Researcher: Which surface of the target does the binder cover?

Modeller: It lies across a lysine-rich stretch of strands, with some hydrophobic side chains among the charges, on the bacterial small ribosomal subunit protein uS17. All structures and outcomes here come from computation, and none from experiment.

Researcher: The target sequence is: MEEQSKSGKKSFVGVVLSDKMDKTVVVSVESRKPHPKFKKFVKHRKKYKAHDEQNQCNAGDTVRIIESRPLSKEKHWVVTEILERAK

The starting antibody Fv is: VH: QVQLVQSGAEVKKPGSSVKVSCKASGGTFRNLEISWVRQAPGQGLEWMGGIDPEFDVDNYAQKFQGRVTITADESTSTAYMELSSLRSEDTAVYYCARASQDEDDPGTPKPGALDIWGQGTTVTVSS VL: QSALTQPASVSASPGQSITISCTGTSSELGDDNYVSWYQQHPGKAPKLLIFDDSVRASGVSHRFSGSKSGNTASLTISGLQAEDEADYYCASQNPLLDTVFGTGTKVTVL

Predicted structure:
């Protein structure tokens, strides 16, 4: 789910799949887009590596990530809040 | 055109381990997302786990947690499933299957869809 | 994690329609889960029929349709043909990518 922040940077809400790396989580973001062949919307999931400075996210948490300057070769996203903890 | 080719049949003793390979051939691959599914004789399909090596994500069915290890080598487009502490009830056909990809957006998997399956590898566990 | 529940067998005559049910808990078949359906002929690997609850895979006959409502997914085969005689499995994937298959249904064409 894409949202715009006050700065105009892209913002997504997704579910943490993996928190096994130091200060890095993998977040799955679900979106819906038209399928060119079937003339209907099909759900898509895309993975993002996001920075978690304080190692506070756990797998299953729902989080918000925001686009940032590259923190590494593969990290262009930062976790800004935990919206819901895994049960 | 795109095929998953698995290693050959194995006969194992209880308590040992087996490692099955699954090599993708034909076509062009960008990302490799592989699931492993087994089927005991006369029984249904049972998901064991999966891997996305690009993001270092793996997950396992609770039943197999601690006994199964799934790995992948992106450079050879080959996935591996290793099952340890084998018992007679592990006798089954083991399949690998690739996450379905959008024909118009290659490399984007379709959620929960396994569109290409290997031929299966028979593992027999007997004393 | 237990398998999703399917009827063990369903039979009908050629040309008739059948519906195969797939039931589970809300955590298995709720709105956050993706359902797929597979056809398996004897001695063969499974073949994907339906994904994302209701979308037919490429090359799959329009005689196959899928739906999901509440904690029940359904596969309908219309205009039943002899080659439809096979085993059919539902599967669901949750947001953490965990997958569970159904118990399987043998379809017999009378």
């Amino acid at each position: 789910m894409e949202e715009q922040s006050k700065s105009g940077k892209k913002s997504f809400v997704g579910v943490v799949l993996s928190d096994k790396m130091d200060k890095t989580v993998v977040v799955s973001v679900e979106s819906r887009k038209p399928h060119p062949k079937f003339k209907k919307f099909v759900k898509h999931r895309k993975k993002y590596k996001a920075h978690d400075e304080q190692n506070q996210c756990n797998a299953g948490d729902t989080v918000r990530i925001i686009e940032s300057r590259p923190l590494s070769k593969e990290k262009h996203w930062v976790v800004t809040e935990i919206l819901e903890r895994a049960k | 055109q795109v095929q998953l080719v698995q290693s050959g049949a194995e006969v194992k003793k209880p308590g040992s381990s087996v490692k099955v390979s699954c090599k993708a051939s034909g076509g062009t691959f960008r990302n490799l997302e592989i699931s492993w599914v087994r089927q005991a004789p006369g029984q249904g399909l049972e998901w064991m786990g999966g891997i996305d090596p690009e993001f270092d994500v793996d997950n396992y069915a609770q039943k197999f947690q601690g006994r199964v290890t799934i790995t992948a080598d992106e450079s050879t487009s080959t996935a591996y499933m290793e099952l340890s502490s084998l018992r007679s009830e592990d006798t089954a056909v083991y399949y690998c299957a690739r996450a379905s990809q959008d024909e118009d957006d290659p490399g984007t998997p379709k959620p929960g869809a396994l569109d290409i399956w290997g031929q299966g590898t028979t593992v027999t566990v007997s004393s | 994690q237990s398998a999703l529940t399917q009827p063990a067998s369903v039979s009908a005559s050629p040309g008739q329609s059948i519906t195969i049910s797939c039931t589970g808990t809300s955590s298995e078949l709720g709105d956050d889960n993706y359902v797929s359906w597979y056809q398996q002929h004897p001695g063969k690997a499974p073949k994907l029929l339906i994904f994302d609850d209701s979308v037919r895979a490429s090359g799959v006959s329009h005689r196959f349709s899928g739906s999901k409502s509440g904690n029940t997914a359904s596969l309908t085969i219309s205009g039943l043909q002899a080659e439809d005689e096979a085993d059919y499995y539902c599967a669901s994937q949750n947001p953490l990518l965990d997958t569970v298959f159904g118990t399987g249904t043998k379809v017999t064409v009378l």

H: and L: mark the binder's heavy and light chains, each numbered sequentially, and unprefixed residues belong to the target. What happens with H:Asp56Glu and H:Asp104Asn?

Modeller: H:Asp56, in CDR-H2, makes a salt bridge and a backbone hydrogen bond with Lys20, while H:Asp104, in CDR-H3, has no stable partner. Predicted affinity is about unchanged. The longer glutamate only brushes Met21, and the asparagine stays free. New contacts elsewhere, with His44 and Lys43, may offset losing Lys20.

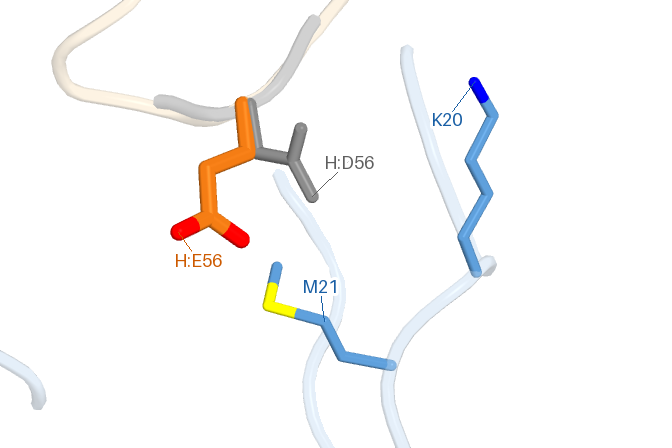
H:Asp56Glu near Lys20 and Met21, with old side chains gray, new ones orange and target residues blue. Only one of the repeated predictions is pictured each time, with dashes for its possible hydrogen bonds; the text follows the consensus of the predictions, so the two can differ.

Researcher: And H:Asp104Phe with H:Thr108Ser?

Modeller: H:Asp104 is unengaged, and H:Thr108, in the same loop, grazes His44. The variant is predicted to bind about as well. The phenylalanine rests on Pro36, the serine skims Lys46, and H:Arg30 pairs with Glu74, apparently to little net effect.

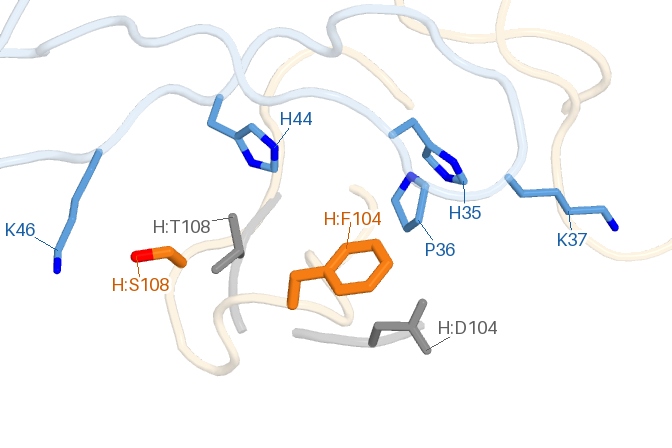
H:Asp104Phe and H:Thr108Ser with His35, Pro36, Lys37, His44 and Lys46.

Researcher: What about L:Asn94Glu and L:Pro95Trp in CDR-L3?

Modeller: L:Asn94 has a backbone hydrogen bond with Arg45, and L:Pro95 lightly touches Leu17 and Arg45. Predicted affinity falls sharply. No reliable binding position emerges, so contacts cannot explain it. The bulky tryptophan or the added charge might disturb the loop.

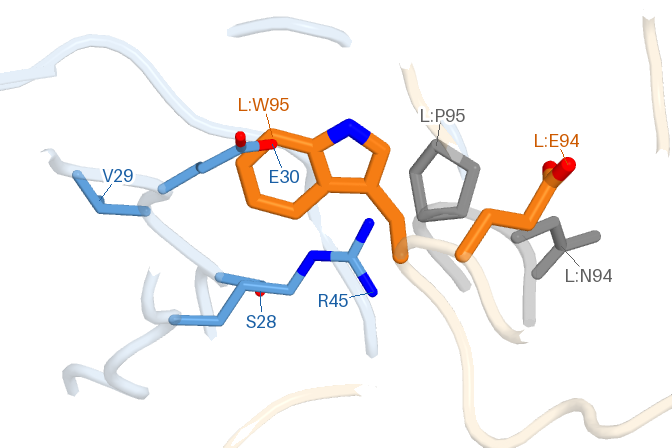
L:Pro95Trp and L:Asn94Glu with Ser28, Val29, Glu30 and Arg45.

Researcher: How do H:Asp58Asn and L:Asp32Phe fare?

Modeller: H:Asp58 forms another salt bridge with Lys20, and L:Asp32, in CDR-L1, grazes Arg45. Predicted affinity holds level. The neutral asparagine barely reaches Lys20, the phenylalanine finds no partner, and contacts appear elsewhere with Tyr48 and His44. This salt bridge seems dispensable.

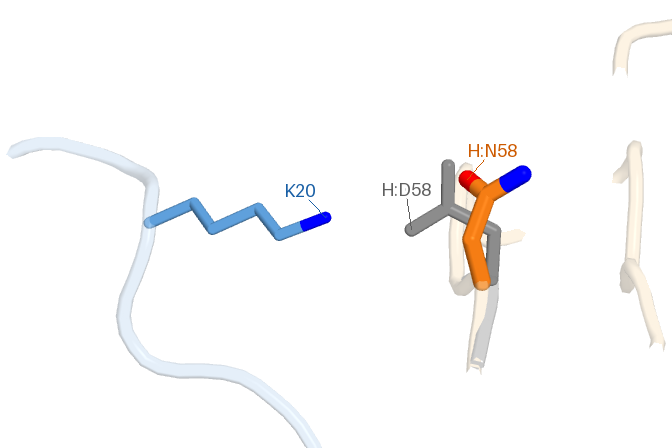
H:Asp58Asn beside Lys20.

Researcher: And H:Asp58Ala with H:Thr108Pro?

Modeller: These replace the same Lys20 partner and the threonine grazing His44. The pair is predicted to bind far worse, and its placement is uncertain. Since asparagine at H:58 is tolerated, lost charge alone is an unlikely cause. Proline may constrain CDR-H3, though alanine could also contribute.

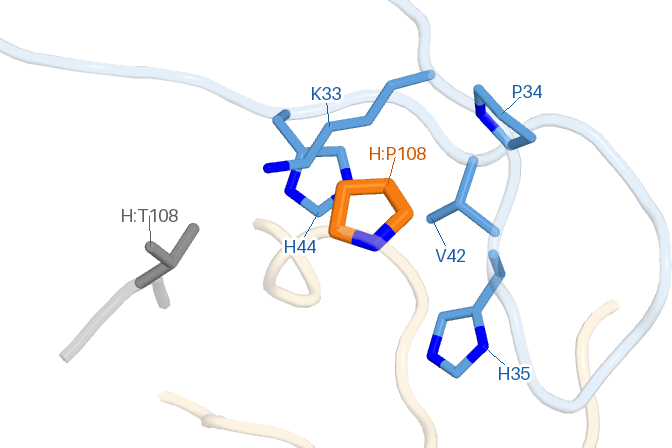
H:Thr108Pro laid onto the earlier design's pose, with Lys33, Pro34, His35, Val42 and His44.

Researcher: What do L:Tyr34Phe and L:Asn94Ser do?

Modeller: L:Tyr34 hydrogen-bonds to Glu30 and lies against Glu30, Lys43 and Arg45, while L:Asn94 has its backbone bond with Arg45. They perform comparably in silico. Phenylalanine keeps the packing and serine the backbone bond, suggesting that neither the tyrosine hydroxyl nor the asparagine amide is essential.

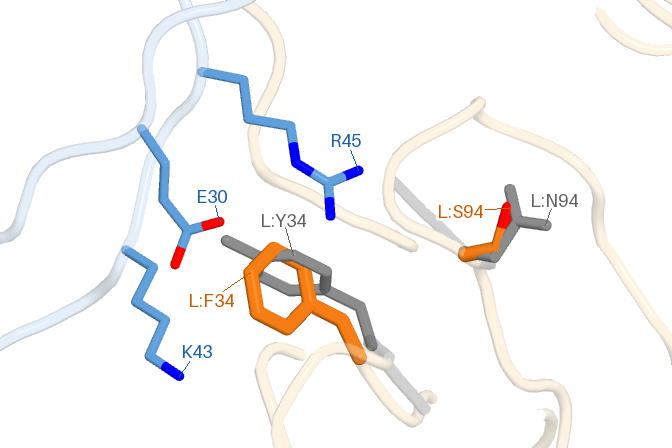
L:Tyr34Phe and L:Asn94Ser with Glu30, Lys43 and Arg45.

Researcher: How about H:Pro111Leu with L:Asp98Arg?

Modeller: H:Pro111, in CDR-H3, skims Lys43 and Arg45, and L:Asp98 makes no lasting contact. Little change in affinity is expected. Leucine settles against Lys43, His44 and Arg45, while the arginine stays free. Either the extra packing adds little, or positive charge near this basic target cancels it.

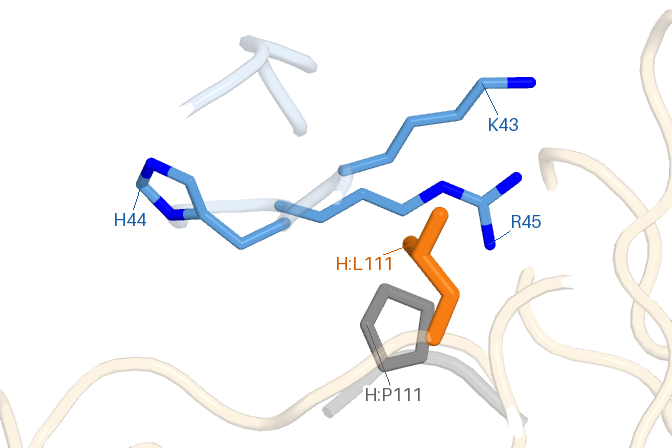
H:Pro111Leu with Lys43, His44 and Arg45.

Researcher: What comes of H:Glu54Asp and L:Asp52Tyr?

Modeller: H:Glu54 just reaches Lys49, and L:Asp52, in CDR-L2, brushes Val42 and Lys43. This variant underperforms in silico, with no dependable pose to show why. Swapping a small acid for a large ring beside Lys43 could be unfavorable, but the shortened heavy-chain acid may matter too.

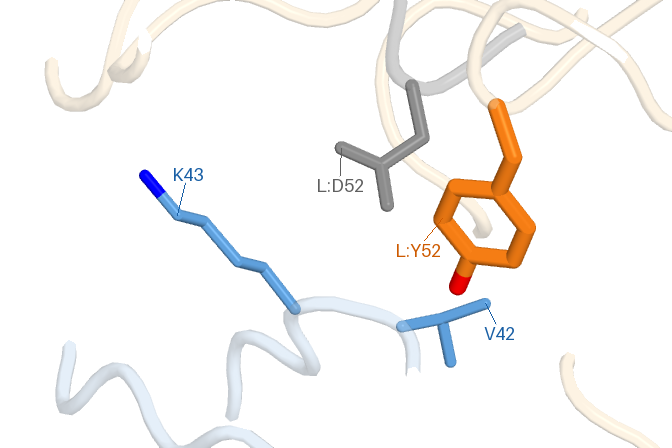
L:Asp52Tyr beside Val42 and Lys43.

Researcher: And H:Phe55Arg with L:Leu96Ile?

Modeller: H:Phe55 lies against Val26, Lys47 and Lys49, and L:Leu96 against Gly60. A large drop in affinity is predicted, and the binder has no convincing placement. Arginine between lysines plausibly brings repulsion, although the isoleucine cannot be excluded as a cause.

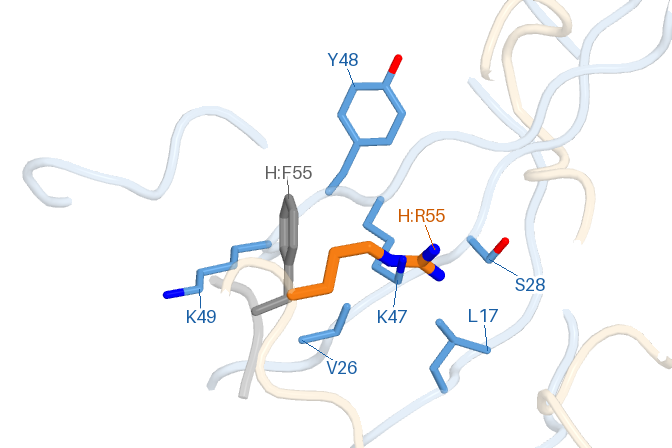
H:Phe55Arg laid onto the earlier design's pose, with Leu17, Val26, Ser28, Lys47, Tyr48 and Lys49.

Researcher: What about L:Asp32Ser and L:Pro95Arg?

Modeller: Both original residues graze Arg45, and the proline also Leu17. Predicted affinity rises, so the working design now carries both mutations. Serine has no stable contact, and arginine lightly touches Val15, Leu17, Glu30 and Arg45. In CDR-L2, L:Asp52 gains packing with Lys43 and L:Val55 with Val42. The light chain may sit more snugly, but neither mutation can be credited alone.

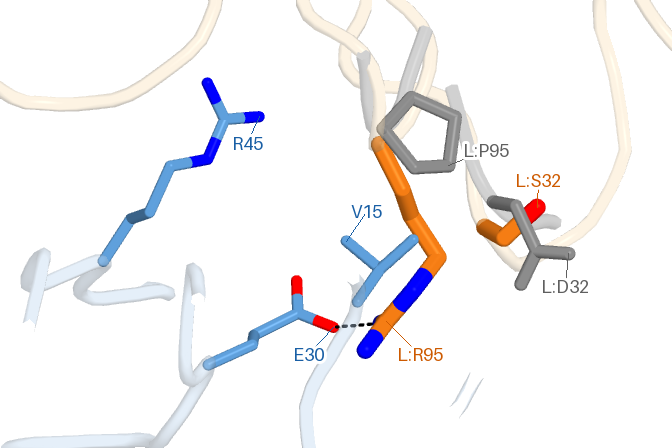
L:Pro95Arg and L:Asp32Ser with Val15, Glu30 and Arg45.

Researcher: How do H:Phe55Leu and L:Leu97Trp compare with that?

Modeller: H:Phe55 covers Val26, Lys47 and Lys49, and L:Leu97 now covers Leu17 and Arg45. Predicted affinity stays similar. Leucine keeps the lysines but loses Val26, while tryptophan adds Lys47 packing and a hydrogen bond to Ser28. CDR-L1 trades Glu30 for hydrogen bonds along Lys43 to Arg45. Gains and losses seem to balance.

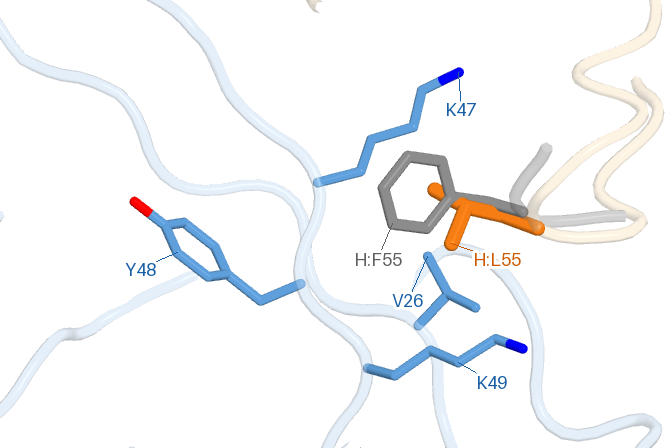
H:Phe55Leu with Val26, Lys47, Tyr48 and Lys49.

Researcher: And H:Glu33Ala with H:Ala99Ile?

Modeller: H:Glu33, in CDR-H1, forms a salt bridge with Lys47, whereas H:Ala99 has no steady partner. These mutations are expected to reduce affinity. Neither new residue engages the target, and L:Leu97 leaves Arg45, though CDR-L2 gains Lys40. The missing salt bridge is the likeliest cause, but isoleucine could also crowd the base of CDR-H3.

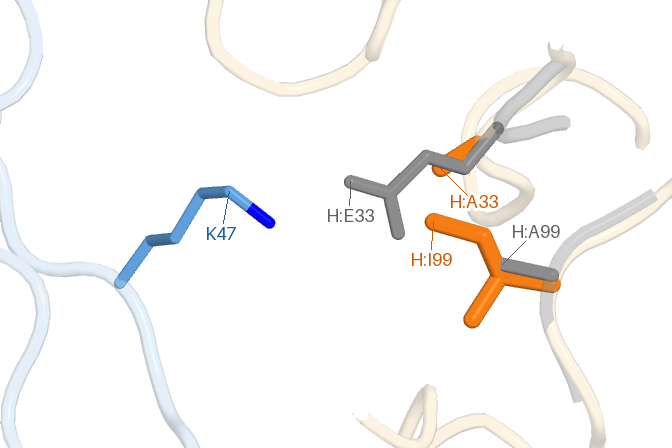
H:Glu33Ala and H:Ala99Ile with Lys47.

Researcher: What happens with H:Asp104Trp and H:Pro111Asp?

Modeller: In the working design, H:Asp104 rests on Pro36 and H:Pro111 on Arg45. The variant is predicted to bind much the same. Tryptophan spans Lys33 and Pro36, and aspartate lies against Arg45 without a salt bridge. Arg45 gains light-chain backbone bonds but loses L:Leu97, perhaps an even exchange.

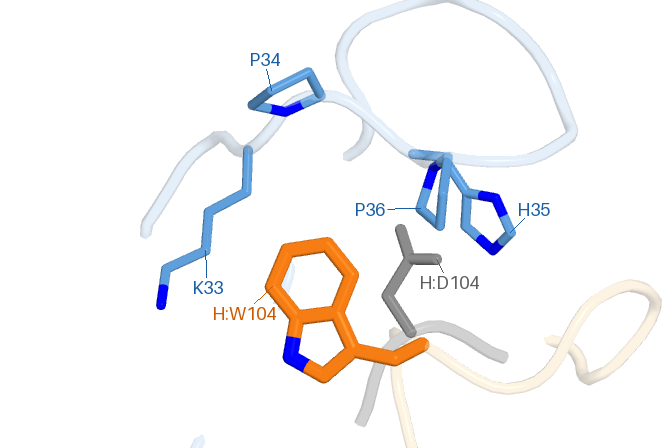
H:Asp104Trp with Lys33, Pro34, His35 and Pro36.

Researcher: How about L:Tyr34Ala and L:Asp53Ile?

Modeller: L:Tyr34 bonds to Glu30 and packs there and on Lys43 and Arg45, while L:Asp53 skims Lys43. Predicted affinity scarcely moves. Alanine only grazes Lys43, and isoleucine has no partner. New hydrogen bonds with Arg45 and Lys40 may compensate, so even the ring appears replaceable.

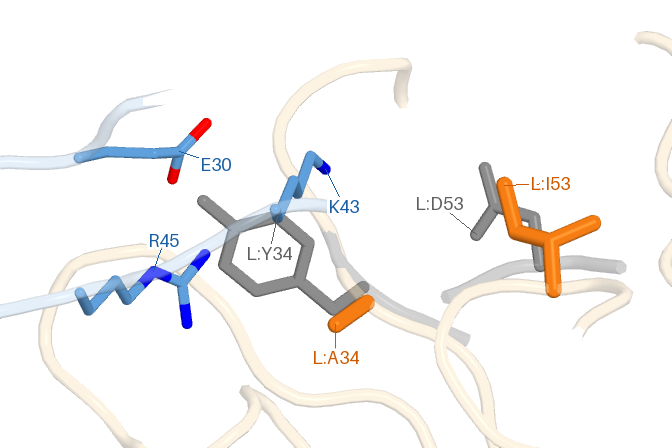
L:Tyr34Ala and L:Asp53Ile with Glu30, Lys43 and Arg45.

Researcher: And H:Asp102Glu with H:Pro111Ile?

Modeller: H:Asp102 forms a salt bridge with Lys33 and both packs against and hydrogen-bonds to His44. H:Pro111 rests on Arg45. The pair matches the working design in silico. Glutamate merely brushes His44, and isoleucine Val42 and Lys43, but H:Pro109 picks up His35 and Val42. CDR-H3 seems able to rearrange its contacts.

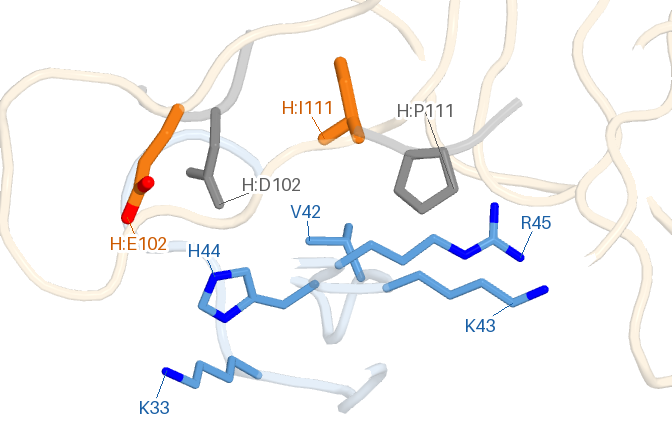
H:Asp102Glu and H:Pro111Ile with Lys33, Val42, Lys43, His44 and Arg45.

Researcher: What do H:Asp104Leu and L:Arg56Trp give?

Modeller: H:Asp104 sits on Pro36, and L:Arg56 barely reaches Phe38. Predicted affinity is essentially level. Leucine keeps Pro36, tryptophan packs against Phe38, and L:Ser54 bonds to Lys40. Extra hydrophobic surface on this target loop apparently adds little.

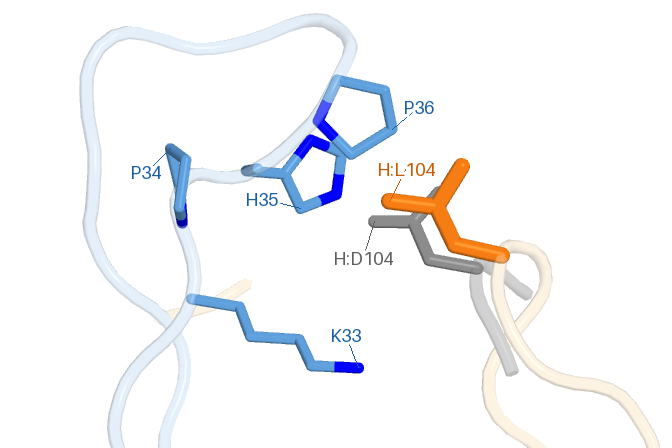
H:Asp104Leu with Lys33, Pro34, His35 and Pro36.

Researcher: And H:Ala99Glu with H:Pro111Leu?

Modeller: H:Ala99 is unengaged, and H:Pro111 lies against Arg45. Predicted affinity increases, and both mutations join the working design. Leucine and H:Pro109 pack on His44 as H:Thr108 leaves it, and H:Lys110 forms a backbone-to-backbone hydrogen bond with Arg45. Glutamate has no stable contact, but may help through its charge or the loop's shape. Leucine's earlier appearance, with different accompanying mutations, brings no predicted gain, so it cannot take sole credit.

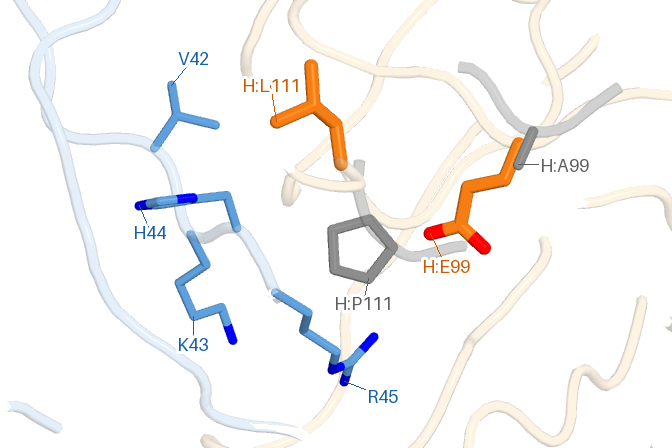
H:Pro111Leu and H:Ala99Glu with Val42, Lys43, His44 and Arg45.

Researcher: Which design is best overall?

Modeller: The one carrying L:Asp32Ser, L:Pro95Arg, H:Ala99Glu and H:Pro111Leu. It is predicted to bind far better than the start, though confidence in its interface is only moderate. Its sequence is: VH: QVQLVQSGAEVKKPGSSVKVSCKASGGTFRNLEISWVRQAPGQGLEWMGGIDPEFDVDNYAQKFQGRVTITADESTSTAYMELSSLRSEDTAVYYCARESQDEDDPGTPKLGALDIWGQGTTVTVSS VL: QSALTQPASVSASPGQSITISCTGTSSELGDSNYVSWYQQHPGKAPKLLIFDDSVRASGVSHRFSGSKSGNTASLTISGLQAEDEADYYCASQNRLLDTVFGTGTKVTVL

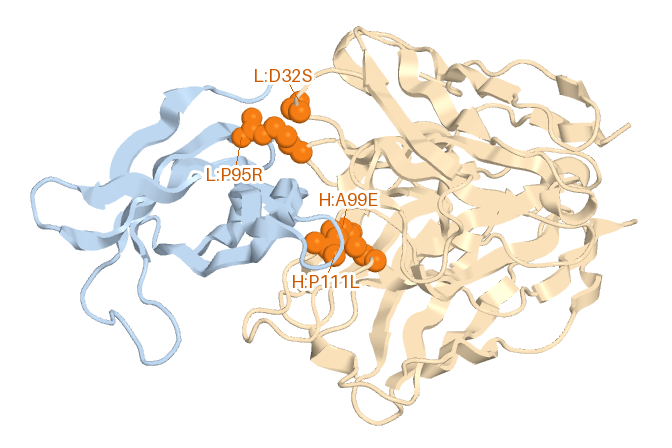
The final complex, with the target pale blue, the binder pale orange and side chains that differ from the start as orange spheres.

Researcher: So what does this target want from a binder?

Modeller: The predictions favor acids facing its lysines, above all H:Glu33 and H:Asp52 at Lys47, though the latter is never varied. H:Asp56 pairs with Lys20 and H:Asp105 with Lys33, but individual bridges to those lysines seem replaceable. They also favor hydrophobic cover: phenylalanine or leucine at H:55 against Lys47 and Lys49, and L:Leu96 and L:Leu97 over Val15 and Leu17.

Along Lys43 to Arg45, the favored design combines backbone hydrogen bonds, from H:Lys110, L:Asp31 and L:Asn94, with packing on His44 by H:Pro109 and H:Leu111. L:Arg95 rests on Val15, so a positive charge can be accommodated there. Larger hydrophobic residues near Pro36 and Phe38 bring no predicted benefit.

The predictions argue against removing the acid at H:33, and against arginine at H:55, proline at H:108, tyrosine at L:52 and tryptophan at L:95. Each comes paired with another mutation, so these warnings remain inferences.